# Mutating a minibinder against glycine cleavage system H protein

The target is glycine cleavage system H protein from Agaricomycetes incertae sedis.

Target sequence: MAARLIPRVFSAGLAPRASFQFAHATARSQFLSMRAIATKKYTPEHEWVLYDDATKIGTISITDYAQKALGDVVFVELPAIGTELAQGDNIGAVESVKAASDIYAPISGKIIEVNKGLDDKPGLLNADPEGEGWLCKIEASKPEEIDSLLDEAAYKQLCEEGHQE

Starting minibinder: DLERNLEGLFEFHPRKFRKAKNPEQARKSARKRLRNVRDALSPENREIMREVLRELLEKYKDDPELEGFREVVREILAE

Co-folded model of the target and the binder:
Amino acid sequence: MAARLIPRVFSAGLAPRASFQFAHATARSQFLSMRAIATKKYTPEHEWVLYDDATKIGTISITDYAQKALGDVVFVELPAIGTELAQGDNIGAVESVKAASDIYAPISGKIIEVNKGLDDKPGLLNADPEGEGWLCKIEASKPEEIDSLLDEAAYKQLCEEGHQE
Amino acid sequence: DLERNLEGLFEFHPRKFRKAKNPEQARKSARKRLRNVRDALSPENREIMREVLRELLEKYKDDPELEGFREVVREILAE
Repeated sequence: MAARLIPRVFSAGLAPRASFQFAHATARSQFLSMRAIATKKYTPEHEWVLYDDATKIGTISITDYAQKALGDVVFVELPAIGTELAQGDNIGAVESVKAASDIYAPISGKIIEVNKGLDDKPGLLNADPEGEGWLCKIEASKPEEIDSLLDEAAYKQLCEEGHQE
Repeated sequence: DLERNLEGLFEFHPRKFRKAKNPEQARKSARKRLRNVRDALSPENREIMREVLRELLEKYKDDPELEGFREVVREILAE
């Protein structure tokens, strides 16, 4: 009786099916990895950008940390489509009855899309700040600027250090 | 403290109004900002908002760049 249990146990499963499953799983993993070409970066001003290196398009919004500090958002100022911006330029604002914050461009580029849903439902920034609460999309004019931004670990450390105050 | 928060927020609104390039859009945005704040408040707290808005009108009464903003504030107060 050979140990021909292939599926889950690779405790040296027998040859052809183990090989076949690895190749098949590898191919599926490659398809999923192709979708993971986007890079998420952060600013010290509590913006994030999810940058797609293939298209040079970044999706921008505020972080979960920022929406918690603001409280219930009542108004979002969105940039005009076609606006050309330098890194650090003002792109809009987010307002609650508690506070308001200007939002700055994480990278240089041209605004190609805005989330019009925020005009009617500004609370999407509270409910799903890193998903449905996206603000705008920018077509990068200087893609190398992505490397100047904080990765997730560095951003989380910045938030922990600022919280101590 | 709601009153202090509104005072700070309502200094942010005229700053945004001054920077706007399109006067019609600036008035539209100011109107929506103020209505959204009001609609987020209880009826009781809306009176605090009205008091802060009246103070804002007095503070900026002689600023010609904010005439359009003041017109919007008066419209909101009349609602």

All structures and effects described here are computational predictions, unconfirmed by experiment.

## Round 1

What happens when helix 2 of the starting binder, the current lead, takes Arg33→Ile and Asn36→Phe?

Result: The variant ranks far worse, with no reliable binding pose. Arg33 lies against target Phe75 and forms salt bridges with target Glu77 and Glu95, while Asn36 touches target Val74 and hydrogen-bonds to its backbone. Hydrophobic replacements can supply neither polar interaction, which may explain the loss.

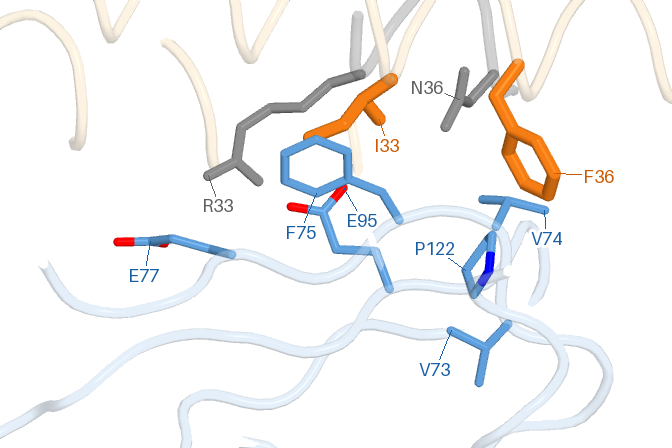
Arg33→Ile and Asn36→Phe overlaid on the earlier pose near target Val74, Phe75, Glu77 and Glu95, with old side chains gray, new ones orange and target residues blue. Throughout, dashed lines are the polar contacts of just the one model drawn; the discussion ignores those that don't recur across predictions.

## Round 2

How does the binder fare with Asn5→Val and Leu9→Gln in helix 1, plus Arg33→Leu?

Result: Predicted affinity decreases sharply, and no dependable complex emerges. In the lead, Asn5 rests against target Lys98 and Leu9 against target Glu95. Removing Arg33's charge is again a suspect, though the three mutations cannot be separated.

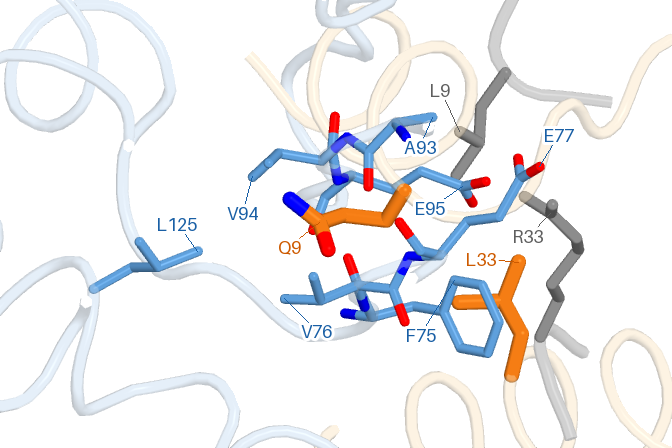
Leu9→Gln and Arg33→Leu overlaid on the earlier pose near target Phe75, Glu77 and Glu95.

## Round 3

What do Leu9→Asn and His13→Tyr do to helix 1?

Result: The pair is predicted to be severely damaging, leaving the binder's placement uncertain. Both original residues meet target Glu95, Leu9 through packing and His13 through a hydrogen bond. Asparagine offers less nonpolar surface and tyrosine needs more room, so either could disturb the fit.

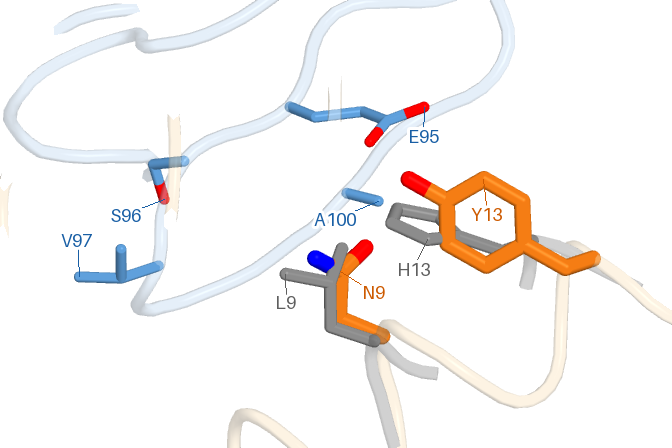
Leu9→Asn and His13→Tyr overlaid on the earlier pose near target Glu95 and Val97.

## Round 4

Where do Phe12→Lys, Arg15→Ala and Lys16→Arg, all in helix 1, leave the design?

Result: It ranks far worse and has no credible pose. Phe12 covers target Ala93, Glu95, Ala100 and Asp102. Arg15 pairs with target Asp102, and Lys16 with target Glu77 and Asp102. Arginine preserves the charge at 16, but a flexible lysine probably substitutes poorly for the flat ring at 12.

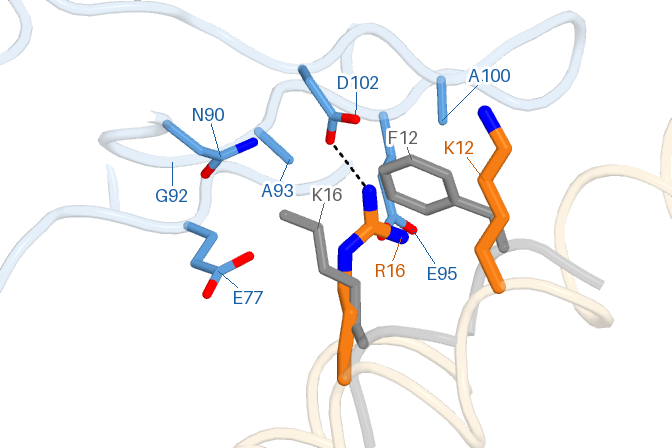
Lys16→Arg and Phe12→Lys near target Glu77, Ala93, Glu95 and Asp102.

## Round 5

What follows from Lys32→Leu and Asn36→Leu in helix 2, with Leu41→Ser in a loop?

Result: Predicted affinity decreases steeply, and the complex cannot be modelled with confidence. Lys32 lies along target Phe75 and hydrogen-bonds to the backbone of target Asp119, while Leu41 only grazes target Val97. The leucines cannot make the backbone bonds of Lys32 and Asn36, and their branched shapes may fit poorly.

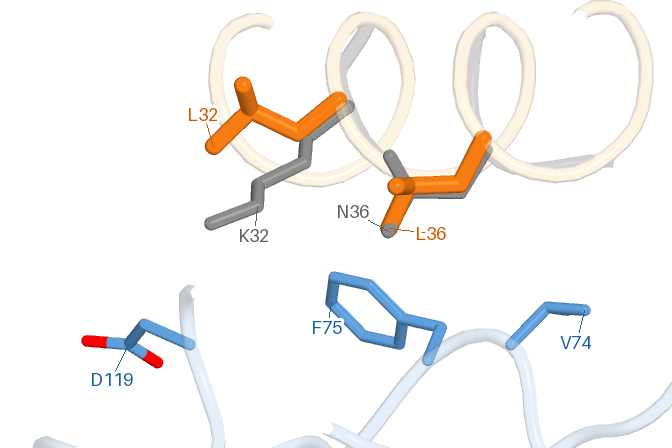
Lys32→Leu and Asn36→Leu overlaid on the earlier pose near target Val74, Phe75 and Asp119.

## Round 6

How do Glu3→Arg and Gly8→Asn in helix 1, with Tyr60→Glu in helix 3, compare?

Result: They are predicted to be advantageous, and this variant becomes the current lead. None of these positions holds a lasting target contact before or after, so the contacts do not explain the gain. Binder Arg15 even loses its salt bridge to target Asp102, suggesting that bridge is dispensable.

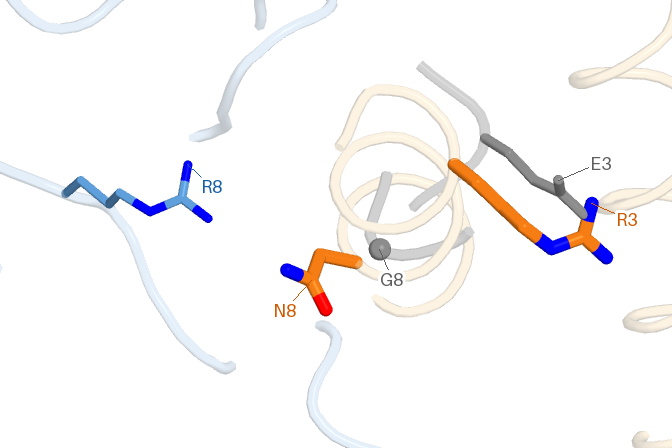
Gly8→Asn and Glu3→Arg, shown with target Arg8.

## Round 7

What comes of His13→Ile in helix 1 and Leu56→Val in helix 3?

Result: Predicted affinity increases, and both mutations join the current lead. Ile13 gives up the hydrogen bond to target Glu95 and merely brushes it, while position 56 stays off the interface. Binder Phe12 now also reaches target Ser101. The ring may be better seated, but neither mutation can be credited alone.

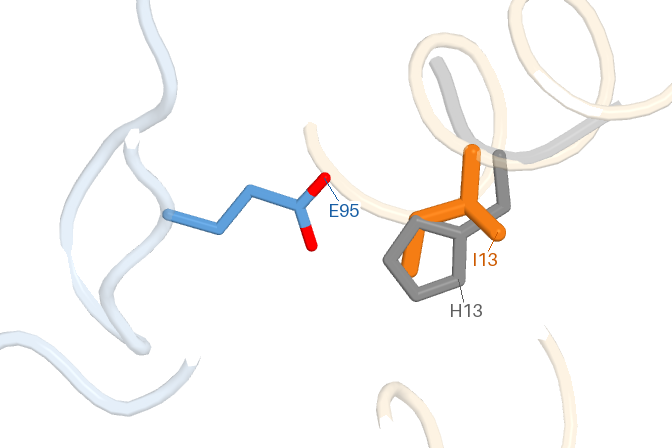
His13→Ile beside target Glu95.

## Round 8

What is the effect of Asn36→Ala, with Ala78→Ser in helix 4?

Result: The pair is predicted to be tolerated, ranking about level, and is not carried forward. Ala36 still touches target Val74 without the hydrogen bond, and position 78 has no stable contact. Binder Leu9's packing on target Glu95 and Lys32's bond to target Asp119 also disappear. Apparently none of these lost interactions is essential.

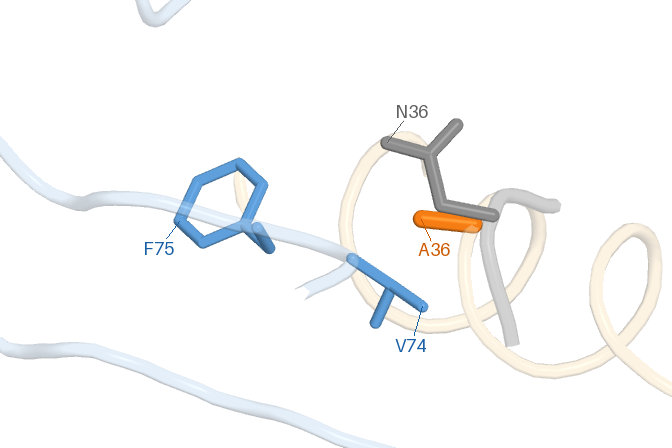
Asn36→Ala near target Val74 and Phe75.

## Round 9

How does the lead respond to Phe12→Trp and Leu41→Tyr?

Result: It ranks far worse, with no trustworthy pose. In the lead, Phe12 fits against five target residues, and Leu41 now sits against target Val97. Both replacements are larger, so crowding at either site is plausible.

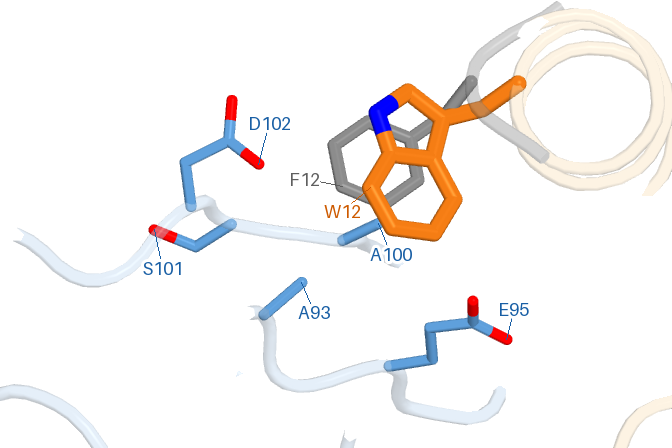
Phe12→Trp near target Ala93, Glu95, Ala100, Ser101 and Asp102.

## Round 10

And what if Phe12→Trp comes with Lys32→Gln and Arg33→Val?

Result: The combination is predicted to be heavily damaging, and the binding position is unresolved. Helix 2 loses two positive charges along with the long chains that lie on target Phe75. Valine also cannot reproduce Arg33's salt bridges, so tryptophan need not be the cause.

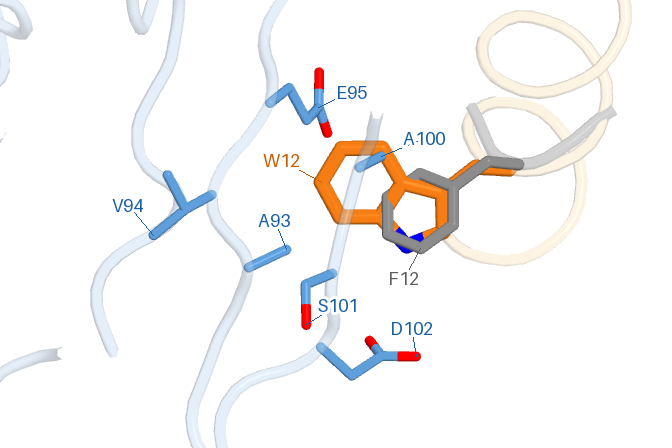
Phe12→Trp overlaid on the earlier pose near target Ala93, Glu95, Ala100 and Asp102.

## Round 11

What happens when Asn36→Ala accompanies the loop mutations Asp1→Ser and Pro64→Glu?

Result: Predicted affinity is essentially unchanged, and the current lead stays. Neither loop position engages the target steadily. As in round 8, Ala36 keeps touching target Val74 while the same Leu9 and Lys32 contacts lapse. A small side chain seems sufficient at 36.

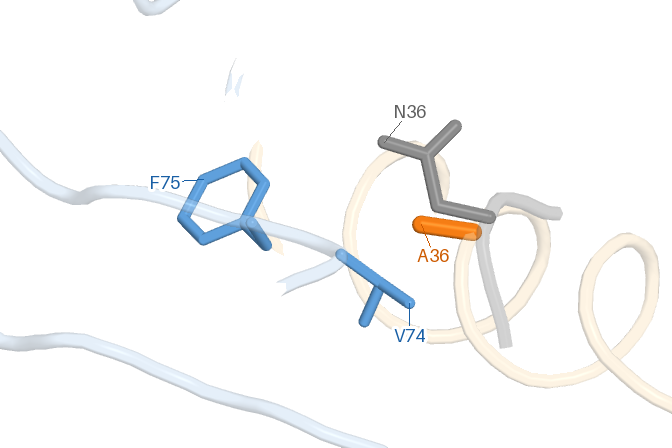
Asn36→Ala beside target Val74 and Phe75.

## Round 12

How do Leu9→Ile and Lys32→Met affect the design?

Result: It ranks worse. Ile9 contacts target Val97 and Ala99 instead of Glu95, while Met32 stays on target Phe75 but cannot bond to target Asp119. Rounds 8 and 11 shed the same contacts without penalty, so the cost may lie in isoleucine's different shape or lysine's missing charge.

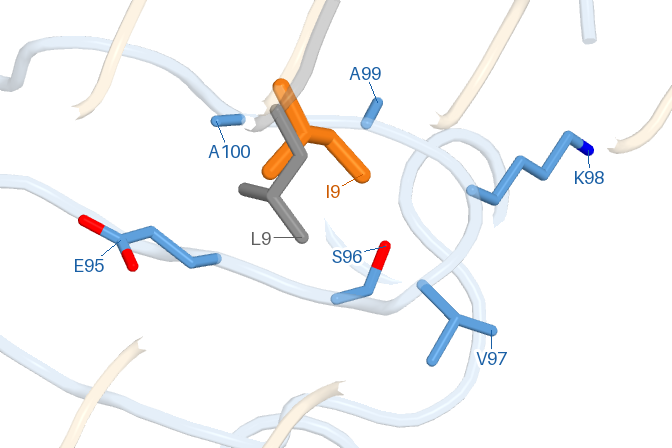
Leu9→Ile near target Glu95, Val97 and Ala99.

## Round 13

What do Lys16→Gln, Arg33→Glu and Asn36→Ser bring?

Result: Predicted affinity decreases greatly. Gln16 trades two salt bridges for a hydrogen bond to target Glu77. Glu33 retains its packing but loses both bridges and places a negative charge beside target Glu95. Ser36 keeps only its packing on target Val74, and binder Lys32 loses its backbone bond. Although binder Arg15 regains target Asp102, the acidic patch probably suffers from both lost attraction and new repulsion.

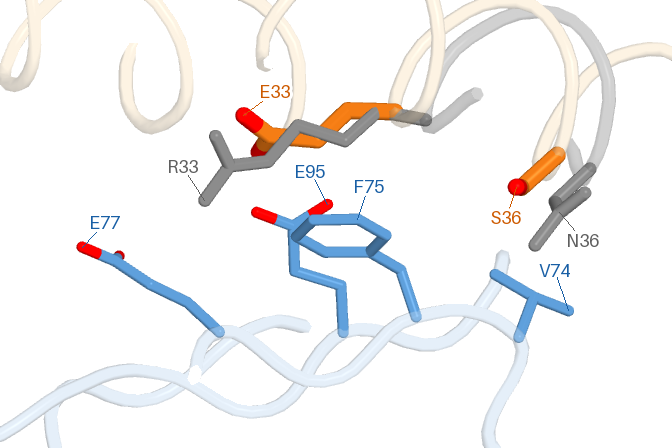
Arg33→Glu and Asn36→Ser near target Val74, Phe75, Glu77 and Glu95.

## Round 14

Where does the binder stand with Leu9→Ser and Phe12→Ala?

Result: The variant ranks far worse. Ala12 holds none of the ring's contacts, and binder Arg33 loses its bridge to target Glu77. Ser9 hydrogen-bonds to target Glu95, binder Val37 packs against that residue, and binder Asn5 bonds to target Lys98's backbone. These additions apparently cannot replace broad nonpolar packing.

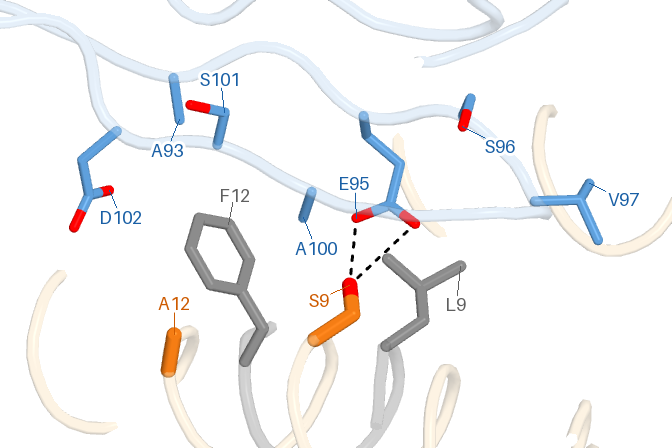
Phe12→Ala and Leu9→Ser near target Ala93, Glu95, Ala100 and Asp102.

## Round 15

What about Phe12→Met, with Ser29→Met and Arg33→Phe in helix 2?

Result: These are predicted to be strongly damaging. The binder shifts, and neither methionine keeps a steady contact, whereas Ser29 lightly touches target Phe75 in the lead. Phe33 lies on target Val74 and Phe75, but the salt bridges from positions 16 and 33 vanish. Binder Leu9 moves onto target Val74, and Asn5 bonds to the backbone of target Val97 and Lys98. This suggests that Phe12 and Arg33 help hold the orientation.

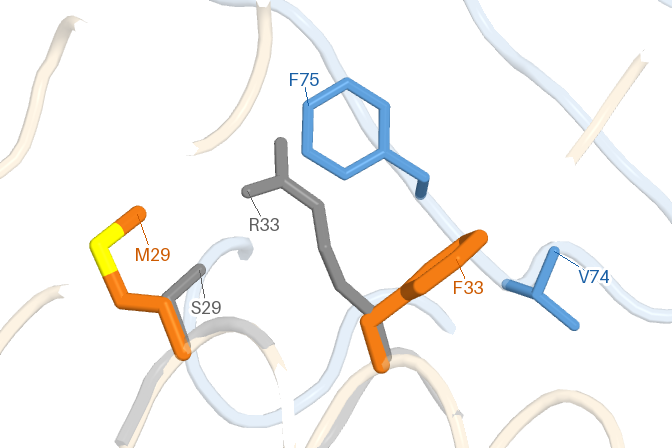
Arg33→Phe and Ser29→Met near target Val74 and Phe75, with the old binder overlaid on the new pose.

## Round 16

How do Ile13→Ala, Lys32→Ala and Asn36→Leu fare?

Result: The design ranks far worse and lacks a convincing pose. The alanines remove side chains that brush target Glu95 and cover target Phe75. Since alanine is tolerated at 36, leucine's bulk beside target Val74 is a likelier liability than the missing hydrogen bond, though it is never tested alone.

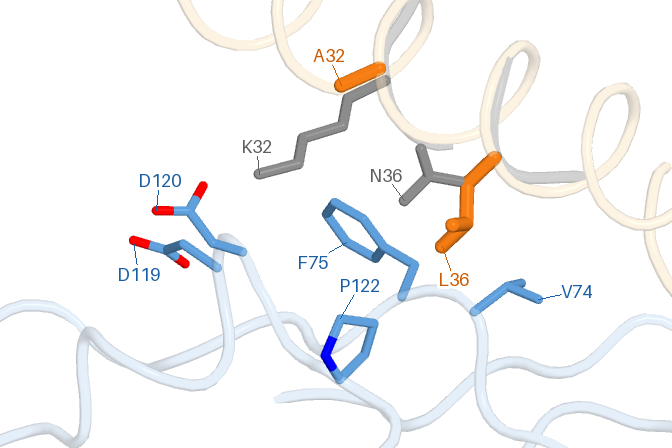
Asn36→Leu and Lys32→Ala overlaid on the earlier pose near target Val74, Phe75 and Asp119.

## Round 17

What follows from Asn5→Ser, Phe12→Ile and Ser29→Ala?

Result: Predicted affinity decreases drastically, with no reliable arrangement of the two chains. Smaller residues replace those meeting target Lys98 and Phe75. Isoleucine keeps position 12 hydrophobic, but its branched shape may not cover the surface that a flat ring does.

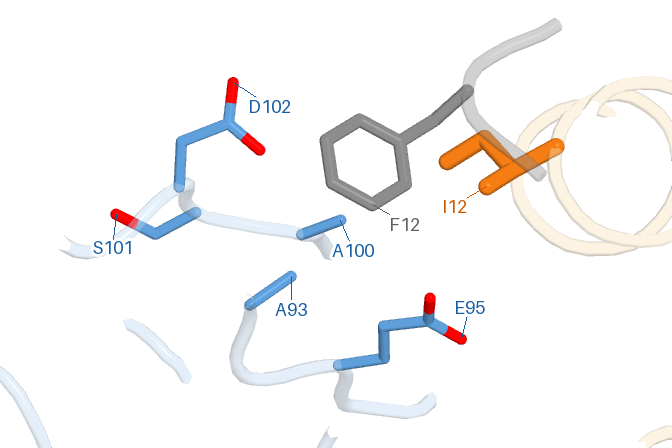
Phe12→Ile near target Ala93, Glu95, Ala100, Ser101 and Asp102.

## Round 18

What is the outcome of Ile13→Met, Ser29→Asp and Leu41→Met?

Result: The set is predicted to be very damaging, and no clear pose forms. The original residues make only modest contacts, with target Glu95, Phe75 and Val97 respectively, which hardly explain so large a loss. Asp29 may add unwelcome negative charge near an acidic surface.

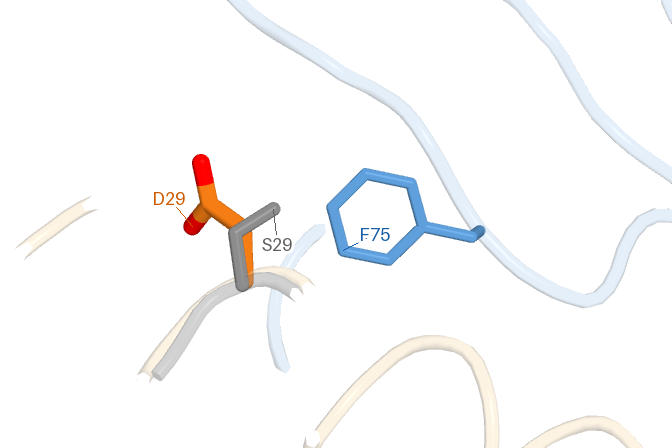
Ser29→Asp beside target Phe75.

## What this target wants from a binder

The best design is the lead from round 7, which ranks better than the start and has a confidently predicted interface. It carries Glu3→Arg, Gly8→Asn, His13→Ile, Leu56→Val and Tyr60→Glu.

Final sequence: DLRRNLENLFEFIPRKFRKAKNPEQARKSARKRLRNVRDALSPENREIMREVLREVLEKEKDDPELEGFREVVREILAE

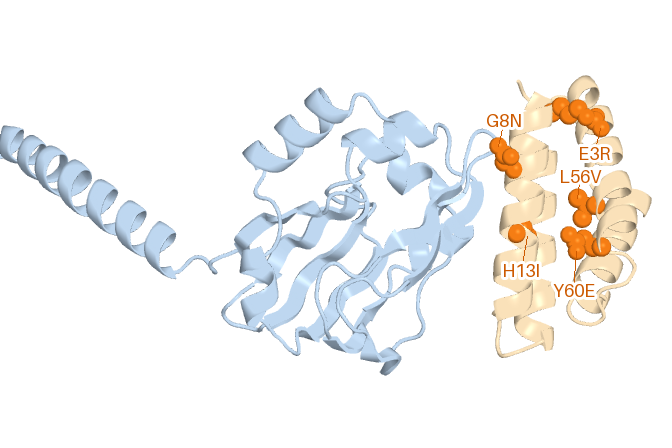
The final complex, with the target pale blue, the binder pale orange and side chains that differ from the start as orange spheres.

The predictions favor phenylalanine at binder position 12, spread across target Ala93, Glu95, Ala100, Ser101 and Asp102. They also favor long, positive side chains: Lys16 for target Glu77 and Asp102, Arg33 for target Glu77, Glu95 and Phe75, and Lys32 along target Phe75. Around this core, binder Asn5, Leu9 and Leu41 pack against target Lys98, Glu95 and Val97, respectively. Position 36 accepts asparagine or alanine beside target Val74, and position 13 can do without a hydrogen bond.

The predictions argue against replacing Phe12, removing positive charge from 32 or 33, placing acidic residues near the target's glutamates, and putting bulky hydrophobic residues at 36. Because every round combines mutations, these preferences remain inferences from recurring patterns.